# Tuning an antibody against a charged helical surface

The surface this antibody Fv covered, on a PE family protein from Nocardia globerula, was helical and mostly polar, with aspartates and arginines lying among glutamines.

Target sequence: MSAALPRVSVNPTTPKSIPHGTDRKMTEMIAPSDLYLKLQSALDDLRDVQRTVQQLTHEYQSYDPRALGVDTLGEPTTGPDATEALLRALANLKGSFTASEEFFDQALAYGSRLQIKD

Starting antibody: VH: EVHLLESGGNLVQPGGSLRLSCAASGFTFGEDRMSWVRQAPGKGLEWVSGVKQDGSKTDYADAVKGRFTITRDNSKNTLYLQMNSLRAEDTAIYYCAKIDSSSTTLSFDSWGQGTLVTVSS VL: DIQMTQSPSSLSASVGDRVTITCQASQDISDYFAWYQQKPGKAPELRIYDASTLHTGVPSRFSGSGSGTDFTFTISSLQPEDIATYYCQQGLSYPLTFGPGTKVDIK

Predicted starting complex, target first:
Amino acid sequence: MSAALPRVSVNPTTPKSIPHGTDRKMTEMIAPSDLYLKLQSALDDLRDVQRTVQQLTHEYQSYDPRALGVDTLGEPTTGPDATEALLRALANLKGSFTASEEFFDQALAYGSRLQIKD
Amino acid sequence: EVHLLESGGNLVQPGGSLRLSCAASGFTFGEDRMSWVRQAPGKGLEWVSGVKQDGSKTDYADAVKGRFTITRDNSKNTLYLQMNSLRAEDTAIYYCAKIDSSSTTLSFDSWGQGTLVTVSS
Amino acid sequence: DIQMTQSPSSLSASVGDRVTITCQASQDISDYFAWYQQKPGKAPELRIYDASTLHTGVPSRFSGSGSGTDFTFTISSLQPEDIATYYCQQGLSYPLTFGPGTKVDIK
């Protein structure tokens, strides 16, 4: 996951009063192009997770589920049933990633066009 | 047009060190992961190392772990590879390569022309 | 690590022939897969990414197909400028790995 939150604020303050009044604080704010790079980095983090989930799906599928035990800390189940449930959850995650990429693309399309007005 | 230009390849003795540089232009350097890929004479392609856009994550092939260090300086649009404890099997053309940020596949959509490193006694 | 194999290791064909190269991954890599062309004395160039998507500017005689473990690269009508070595590559996990290459020559 991304280690940094995108910053979308268009200002904070100096000794003179600030606010978020816009003209006098715009030179103190992160440039829109820098925030766009952070948004790109967030999408890249999502893609890291997508690739990791693909690899994890392979790794869990490589077990013989009958050779797996399950601890007693939750509802009773078996190695095969727990493995099936886990793989189903990983498949659902993959579907969710596709929707998230579409929304990232929308955000990036507009984020790439922003600039500070003169 | 994306342009990647490697430099720093040289003849060096086993145990020696070299630092490779890759000057990048024609794209926003900080948007893309970068890698080094090498090719020994007459052989195939071998990925060596990669670095995330902000430098926060690096990865290495097992053959070079602990000896090579990848870095990037986004303010200079430059990728680096510090190579220490060089061995004869490190002899290769070293390519700077850019990963396509528009795809989830880690694939290389732009390559430099390479710089030759020869490790020989 | 994910091993990539290619077949054949080399081939010769006539101008206008259909050429097919195959690549296998040692595990399911979905479509996290690419093809490169390397002409003699030159750097590699991306031809296909995401298993089947042509990179910008690549002639339509090139195509890719497959998903999972088996992938195919096709040149529908071989041209003299297609003399090169072709490499497949998995782009799923580090270390990124390439196939051993297929050398394509004209008869």

Residues are numbered sequentially along each chain, not by an antibody scheme. Every structure and outcome here is a model's prediction, untested by experiment.

## Trial 1: heavy-chain Q53→Y + S102→E + T104→D

Heavy-chain Q53 hydrogen-bonded to target D44, S102 to target R47, and T104 to target R47 and E101. These mutations probably left binding about as tight as at the start. Heavy-chain D104 formed a salt bridge with target R47 but sat near target E101, so attraction and repulsion may have cancelled.

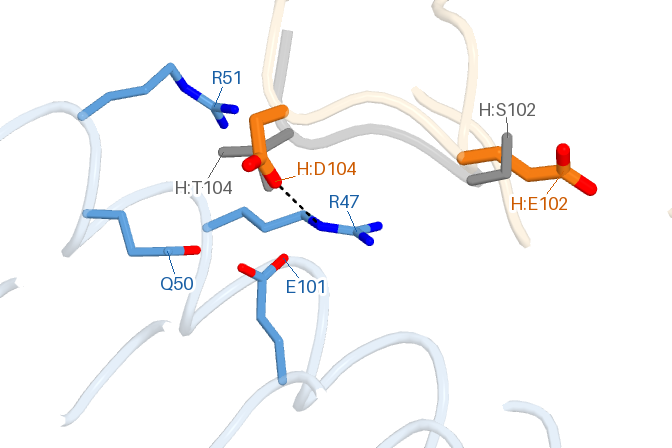
Heavy-chain T104→D + S102→E, old side chains gray and new ones orange, with target R47, Q50, R51 and E101 in blue. These views use one predicted model apiece and draw its polar contacts as dashes; the text follows the consensus of the predictions, so the two can differ.

## Trial 2: heavy-chain D100→S + T104→R

Heavy-chain D100 had no stable contact, while T104 rested against target R47 and Q50. In this variant, the predicted interaction was strengthened, making it the current lead. Heavy-chain R104 lay against target E101 and kept the backbone hydrogen bond to target R51. A more positive loop may have suited the nearby acids.

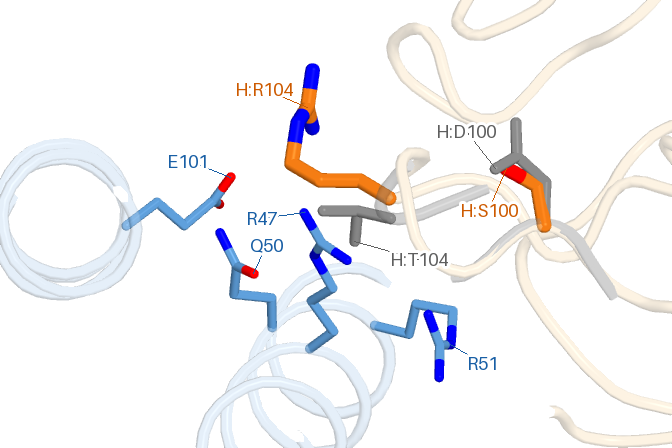
Heavy-chain T104→R + D100→S with target R47, Q50, R51 and E101.

## Trial 3: heavy-chain E31→D + R104→P + L106→F, light-chain D28→W

Heavy-chain E31 touched target L37 and Q40, R104 met target E101, and L106 met target R51. The set was likely very detrimental to binding relative to the current lead. No reliable pose emerged to explain why.

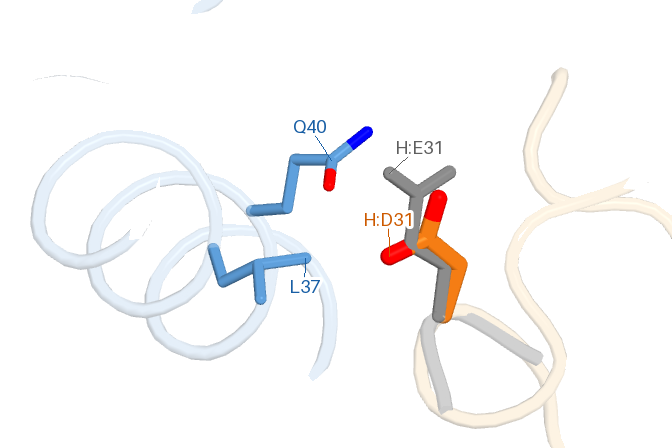
Heavy-chain E31→D, overlaid on the lead's pose, with target L37 and Q40.

## Trial 4: heavy-chain S103→N, light-chain Y32→H + G91→E + L92→F

Light-chain Y32 and L92 both pressed against target R51 and Q54, while the other two positions made glancing contact. Computed binding was far weaker. The antibody could not be placed confidently, perhaps because that shared packing was disturbed.

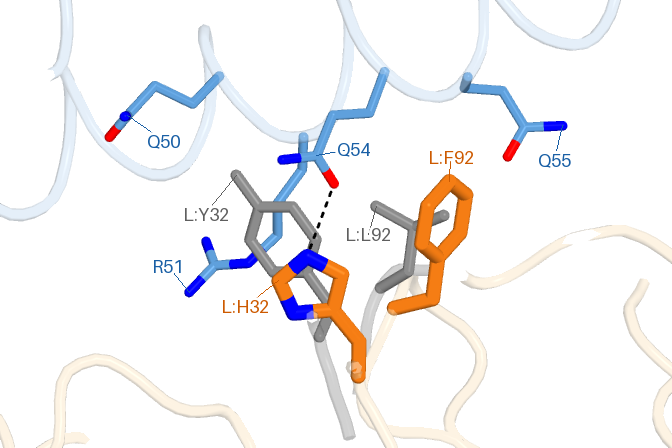
Light-chain L92→F + Y32→H with target Q50, R51, Q54 and Q55.

## Trial 5: heavy-chain R104→K, light-chain D28→E + S93→T

Heavy-chain R104 touched target E101, and light-chain D28 and S93 grazed target Q54 and Q55, respectively. Versus the current lead, the variant was predicted to bind about equally well and was not kept. Lysine preserved the backbone bond to target R51 and the positive charge, which may have sufficed.

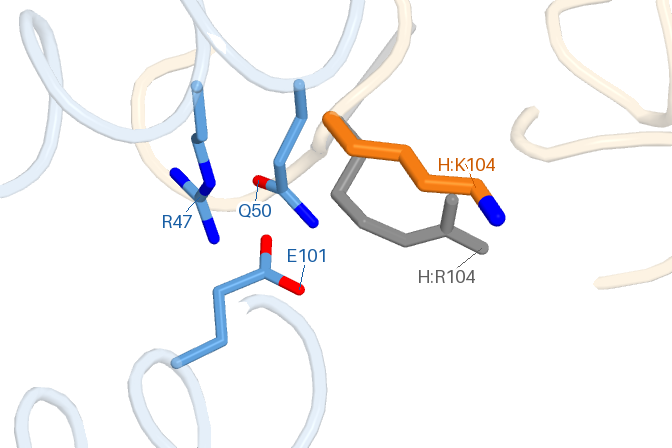
Heavy-chain R104→K with target R47, Q50 and E101.

## Trial 6: heavy-chain K52→R + S102→A, light-chain D28→G

Heavy-chain K52 formed a salt bridge with target D45, while the other two only brushed the target. When these mutations were modeled, the complex was destabilized. Arginine kept the bridge and added a hydrogen bond to target S41, so the contacts did not explain the loss.

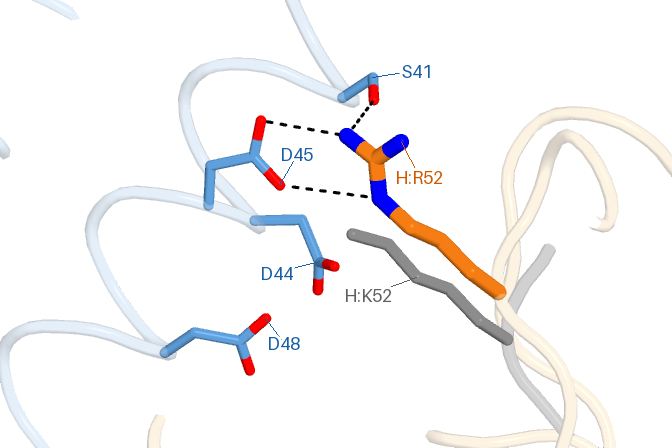
Heavy-chain K52→R with target S41, D44, D45 and D48.

## Trial 7: heavy-chain E31→I + R104→W, light-chain Q27→N + Y32→L

These positions spanned the site, from heavy-chain E31 on target L37 to light-chain Q27, which hydrogen-bonded to target Q55. The mutations probably left the antibody binding far less tightly. With four contacting residues changed and no dependable pose, the cause stayed unclear.

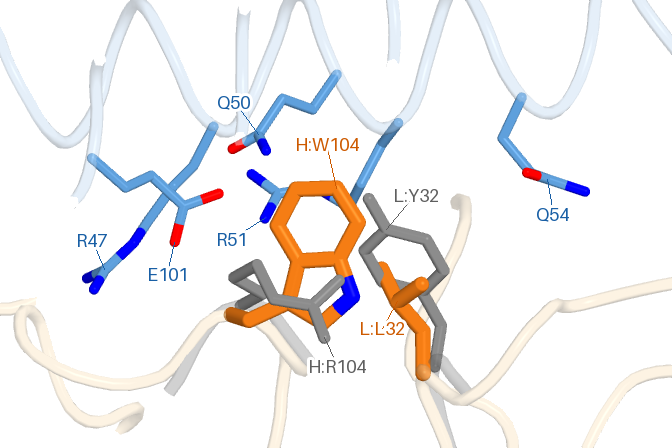
Heavy-chain R104→W and light-chain Y32→L, overlaid on the lead's pose, with target R47, R51, Q54 and E101.

## Trial 8: heavy-chain E31→V + S102→N + S107→A, light-chain S30→D

Heavy-chain E31 lay against target L37 and Q40, and light-chain S30 against target Q54. In this variant, the modeled interaction was strengthened, and it became the current lead.

Heavy-chain V31 and T28 now packed against target L37, and a leucine plausibly preferred valine to a charged neighbor. Hydrogen bonds also appeared from heavy-chain Q53 to target D44 and, through backbone, between light-chain D28 and target Q54. No single mutation could be credited.

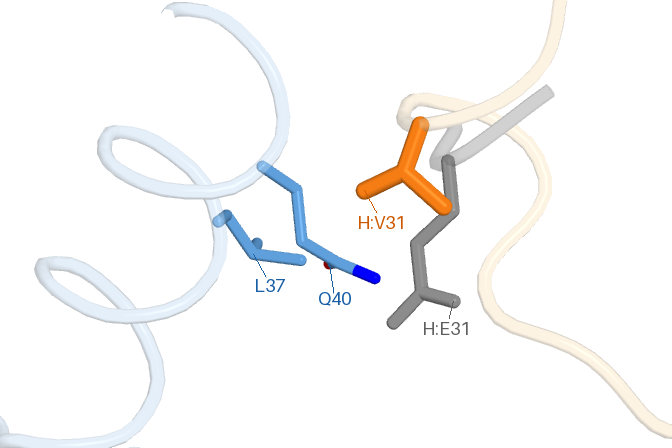
Heavy-chain E31→V with target L37 and Q40.

## Trial 9: heavy-chain G30→V + S101→K

Heavy-chain G30 made no lasting contact, and S101 shared a backbone hydrogen bond with target R47. The pair was likely neutral for binding, so the current lead stayed. Lysine kept that bond and reached target Q40, apparently to little effect.

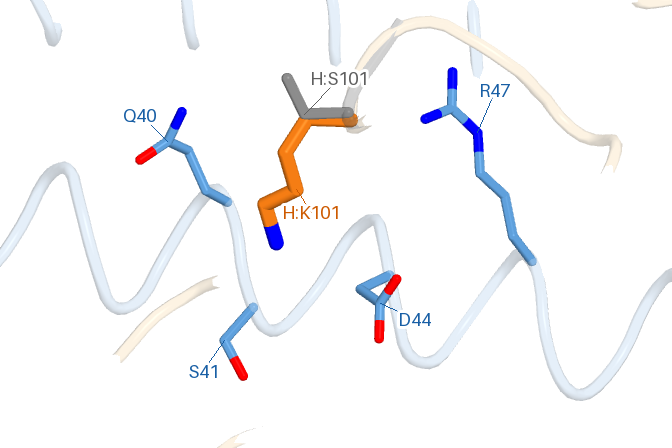
Heavy-chain S101→K with target Q40, S41, D44 and R47.

## Trial 10: light-chain D28→Y + L92→Q

Light-chain D28 had its backbone bond with target Q54, and L92 packed against target R51 and Q54. Computed binding was weaker. Glutamine hydrogen-bonded to target R51, but both contacts with target Q54 disappeared, as did the bond from light-chain Q27 to target Q55. Those losses may have outweighed the gains.

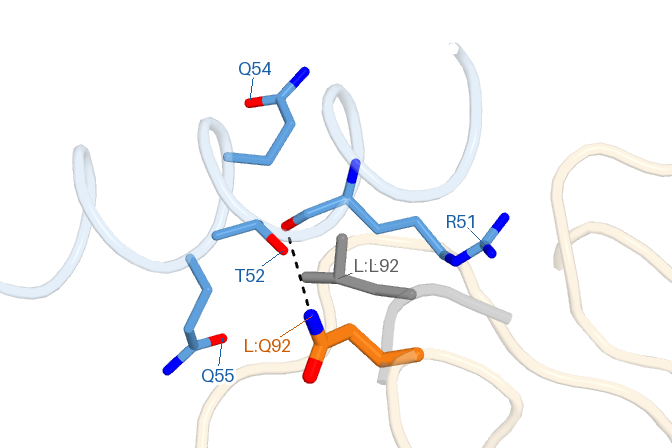
Light-chain L92→Q with target R51, T52, Q54 and Q55.

## Trial 11: heavy-chain N102→H + R104→P, light-chain D28→E

Heavy-chain N102 grazed target R47, R104 touched target E101, and light-chain D28 bonded to target Q54. Versus the current lead, this variant was predicted to bind worse. Proline settled against target R47 and Q50, but lost contacts with target E101, L37 and Q54 may have cost more.

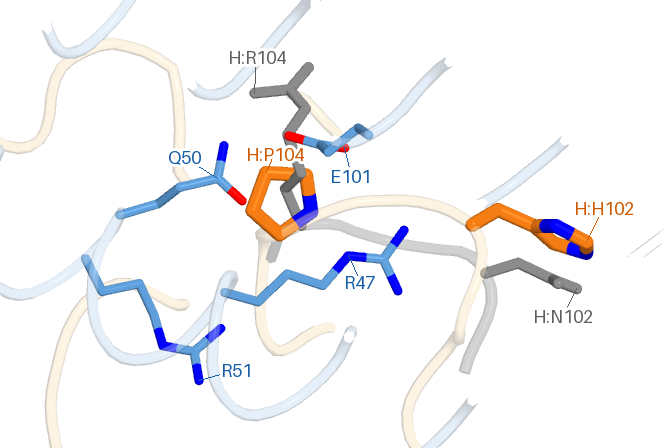
Heavy-chain R104→P + N102→H with target R47, Q50, R51 and E101.

## Trial 12: heavy-chain R104→Y + L106→K, light-chain Y32→F + S93→I

Heavy-chain R104 and L106 and light-chain Y32 all contacted target R51. When the set was modeled, the complex was greatly destabilized and had no trustworthy pose. Repulsion between the new lysine and that arginine was one possible cause.

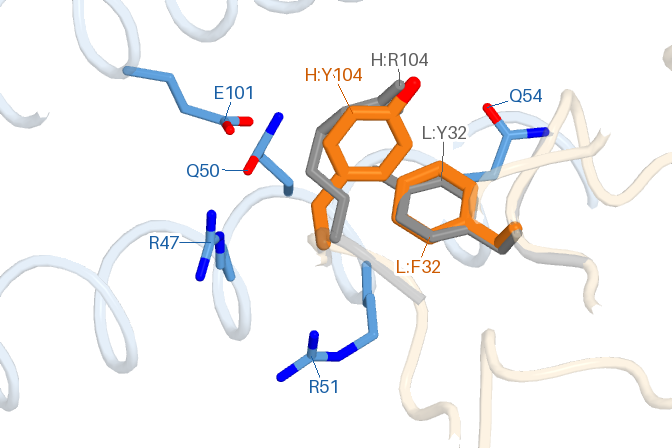
Heavy-chain R104→Y and light-chain Y32→F with target R47, R51, Q54 and E101.

## Trial 13: heavy-chain S101→W + L106→R, light-chain D28→Y + I29→T

Heavy-chain S101 bonded to target R47, L106 leaned on target R51, and the light-chain pair bordered target Q54. The mutations probably left binding much weaker. The pose shifted, with tryptophan reaching target L43 and L108. Heavy-chain R106 bridged to target D48 but sat beside the positive target R51, plausibly a poor trade.

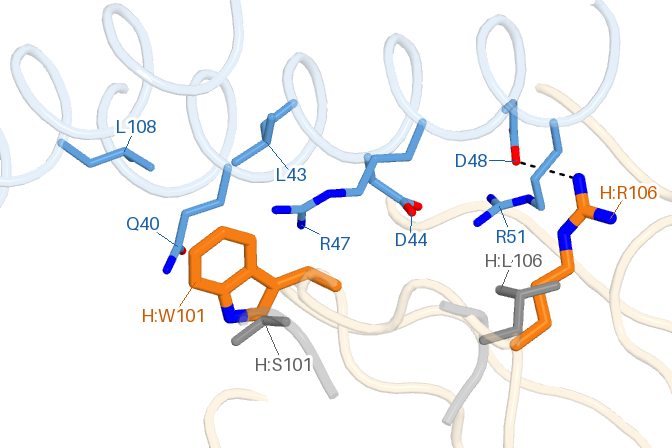
Heavy-chain S101→W + L106→R with target Q40, L43, D48, R51 and L108.

## Trial 14: heavy-chain L106→Y, light-chain D28→K + Y32→R

Heavy-chain L106 and light-chain Y32 gave target R51 uncharged packing partners. In this variant, the predicted interaction was sharply weakened. No convincing pose was found, though added positive charge near that arginine may have contributed.

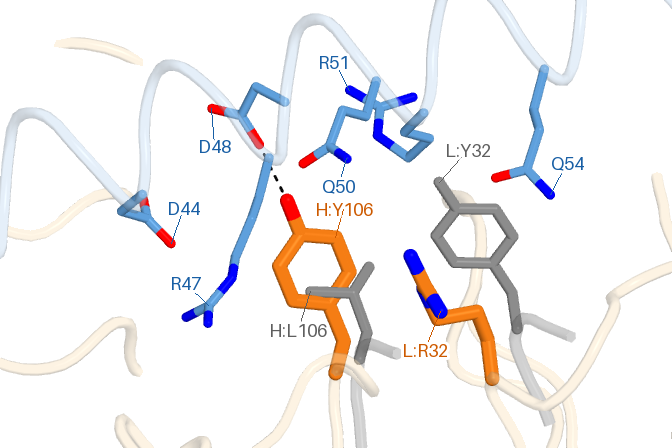
Heavy-chain L106→Y and light-chain Y32→R with target D48, R51 and Q54.

## Trial 15: heavy-chain G30→V + Q53→S + S101→K

This trial repeated the pair from trial 9 and also shortened heavy-chain Q53, which hydrogen-bonded to target D44. The trio was likely beneficial for binding, and the variant became the current lead.

Since the pair alone had been neutral, Q53→S appeared to make the difference in this background. Serine had no stable contact itself, but heavy-chain K52 gained a salt bridge with target D48. A smaller neighbor may have given the lysine room.

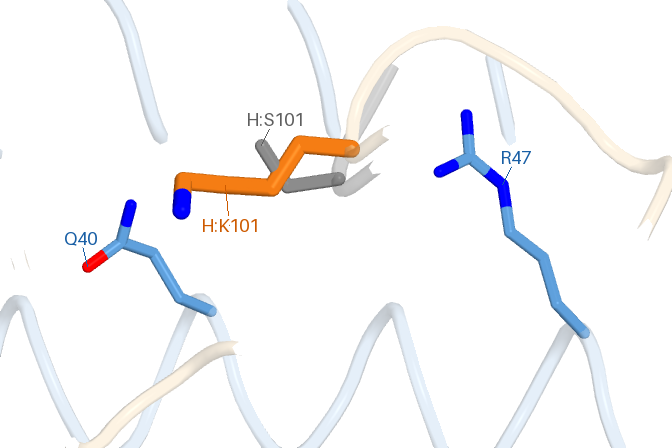
Heavy-chain S101→K with target Q40 and R47.

## Trial 16: light-chain D28→G + L92→R + S93→T

Light-chain D28 bonded to target Q54, L92 covered target R51, Q54 and Q55, and S93 touched target Q55. Computed binding was far weaker. Arginine kept leucine's contacts, but its charge may have repelled target R51. The salt bridge from heavy-chain R104 to target E101 also broke.

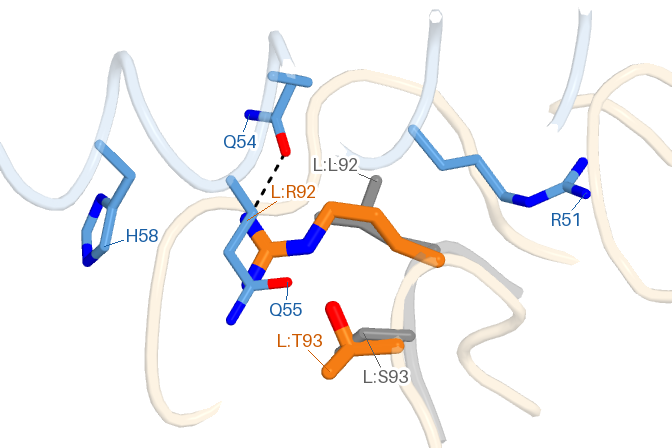
Light-chain L92→R + S93→T with target R51, Q54, Q55 and H58.

## Trial 17: heavy-chain N102→S, light-chain D30→W + G91→T + S93→L

Light-chain D30 and S93 rested on target Q54 and Q55, and light-chain G91 skimmed target R51. Versus the current lead, the variant was expected to bind far worse. Tryptophan reached target H58, but heavy-chain R104 lost target E101, and light-chain D28 lost its bond to target Q54. The added bulk may have disturbed the fit.

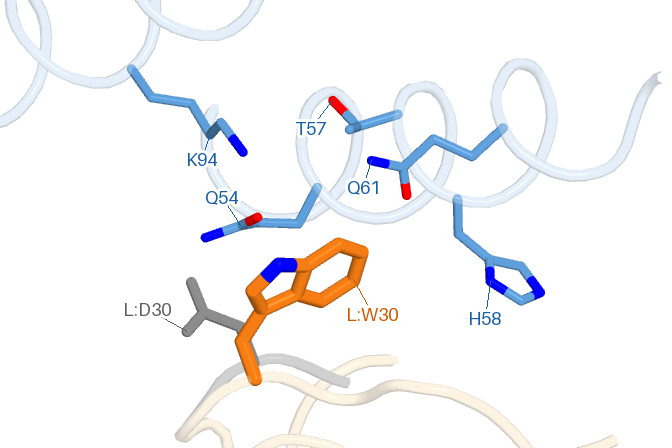
Light-chain D30→W with target Q54, T57, H58, Q61 and K94.

## What this target wants from a binder

The best design came from trial 15. It carried heavy-chain G30→V + E31→V + Q53→S + D100→S + S101→K + S102→N + T104→R + S107→A and light-chain S30→D. It was predicted to bind far better than the start, with moderate confidence in its interface.

Final antibody: VH: EVHLLESGGNLVQPGGSLRLSCAASGFTFVVDRMSWVRQAPGKGLEWVSGVKSDGSKTDYADAVKGRFTITRDNSKNTLYLQMNSLRAEDTAIYYCAKISKNSRTLAFDSWGQGTLVTVSS VL: DIQMTQSPSSLSASVGDRVTITCQASQDIDDYFAWYQQKPGKAPELRIYDASTLHTGVPSRFSGSGSGTDFTFTISSLQPEDIATYYCQQGLSYPLTFGPGTKVDIK

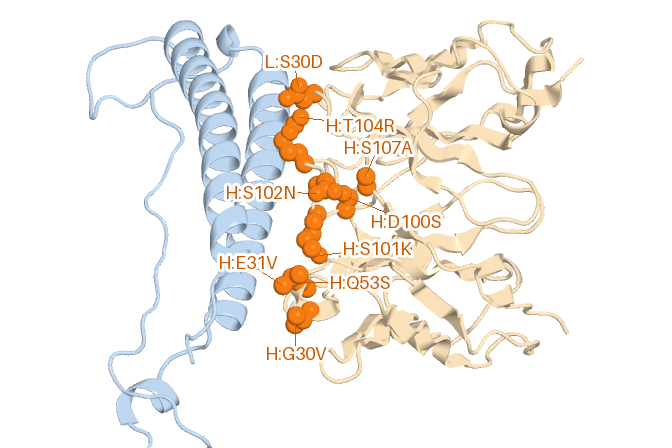
The final complex, target pale blue and antibody pale orange, with side chains that differ from the start as orange spheres.

The predictions favored positive side chains facing the target's acids: heavy-chain R33 and K52 at target D44, D45 and D48, and heavy-chain R104 at target E101. They also favored a small residue at heavy-chain 53 and, less certainly, valine at heavy-chain 31 against target L37.

Around target R51 and Q54, they favored uncharged packing from heavy-chain L106 and light-chain Y32 and L92. Every variant that altered one of these fared worse, although other mutations always came along. The changes to avoid appeared to be extra positive charge at those three positions, added bulk nearby, and loss of the hydrogen bonds from light-chain Q27 and D28 to target Q55 and Q54.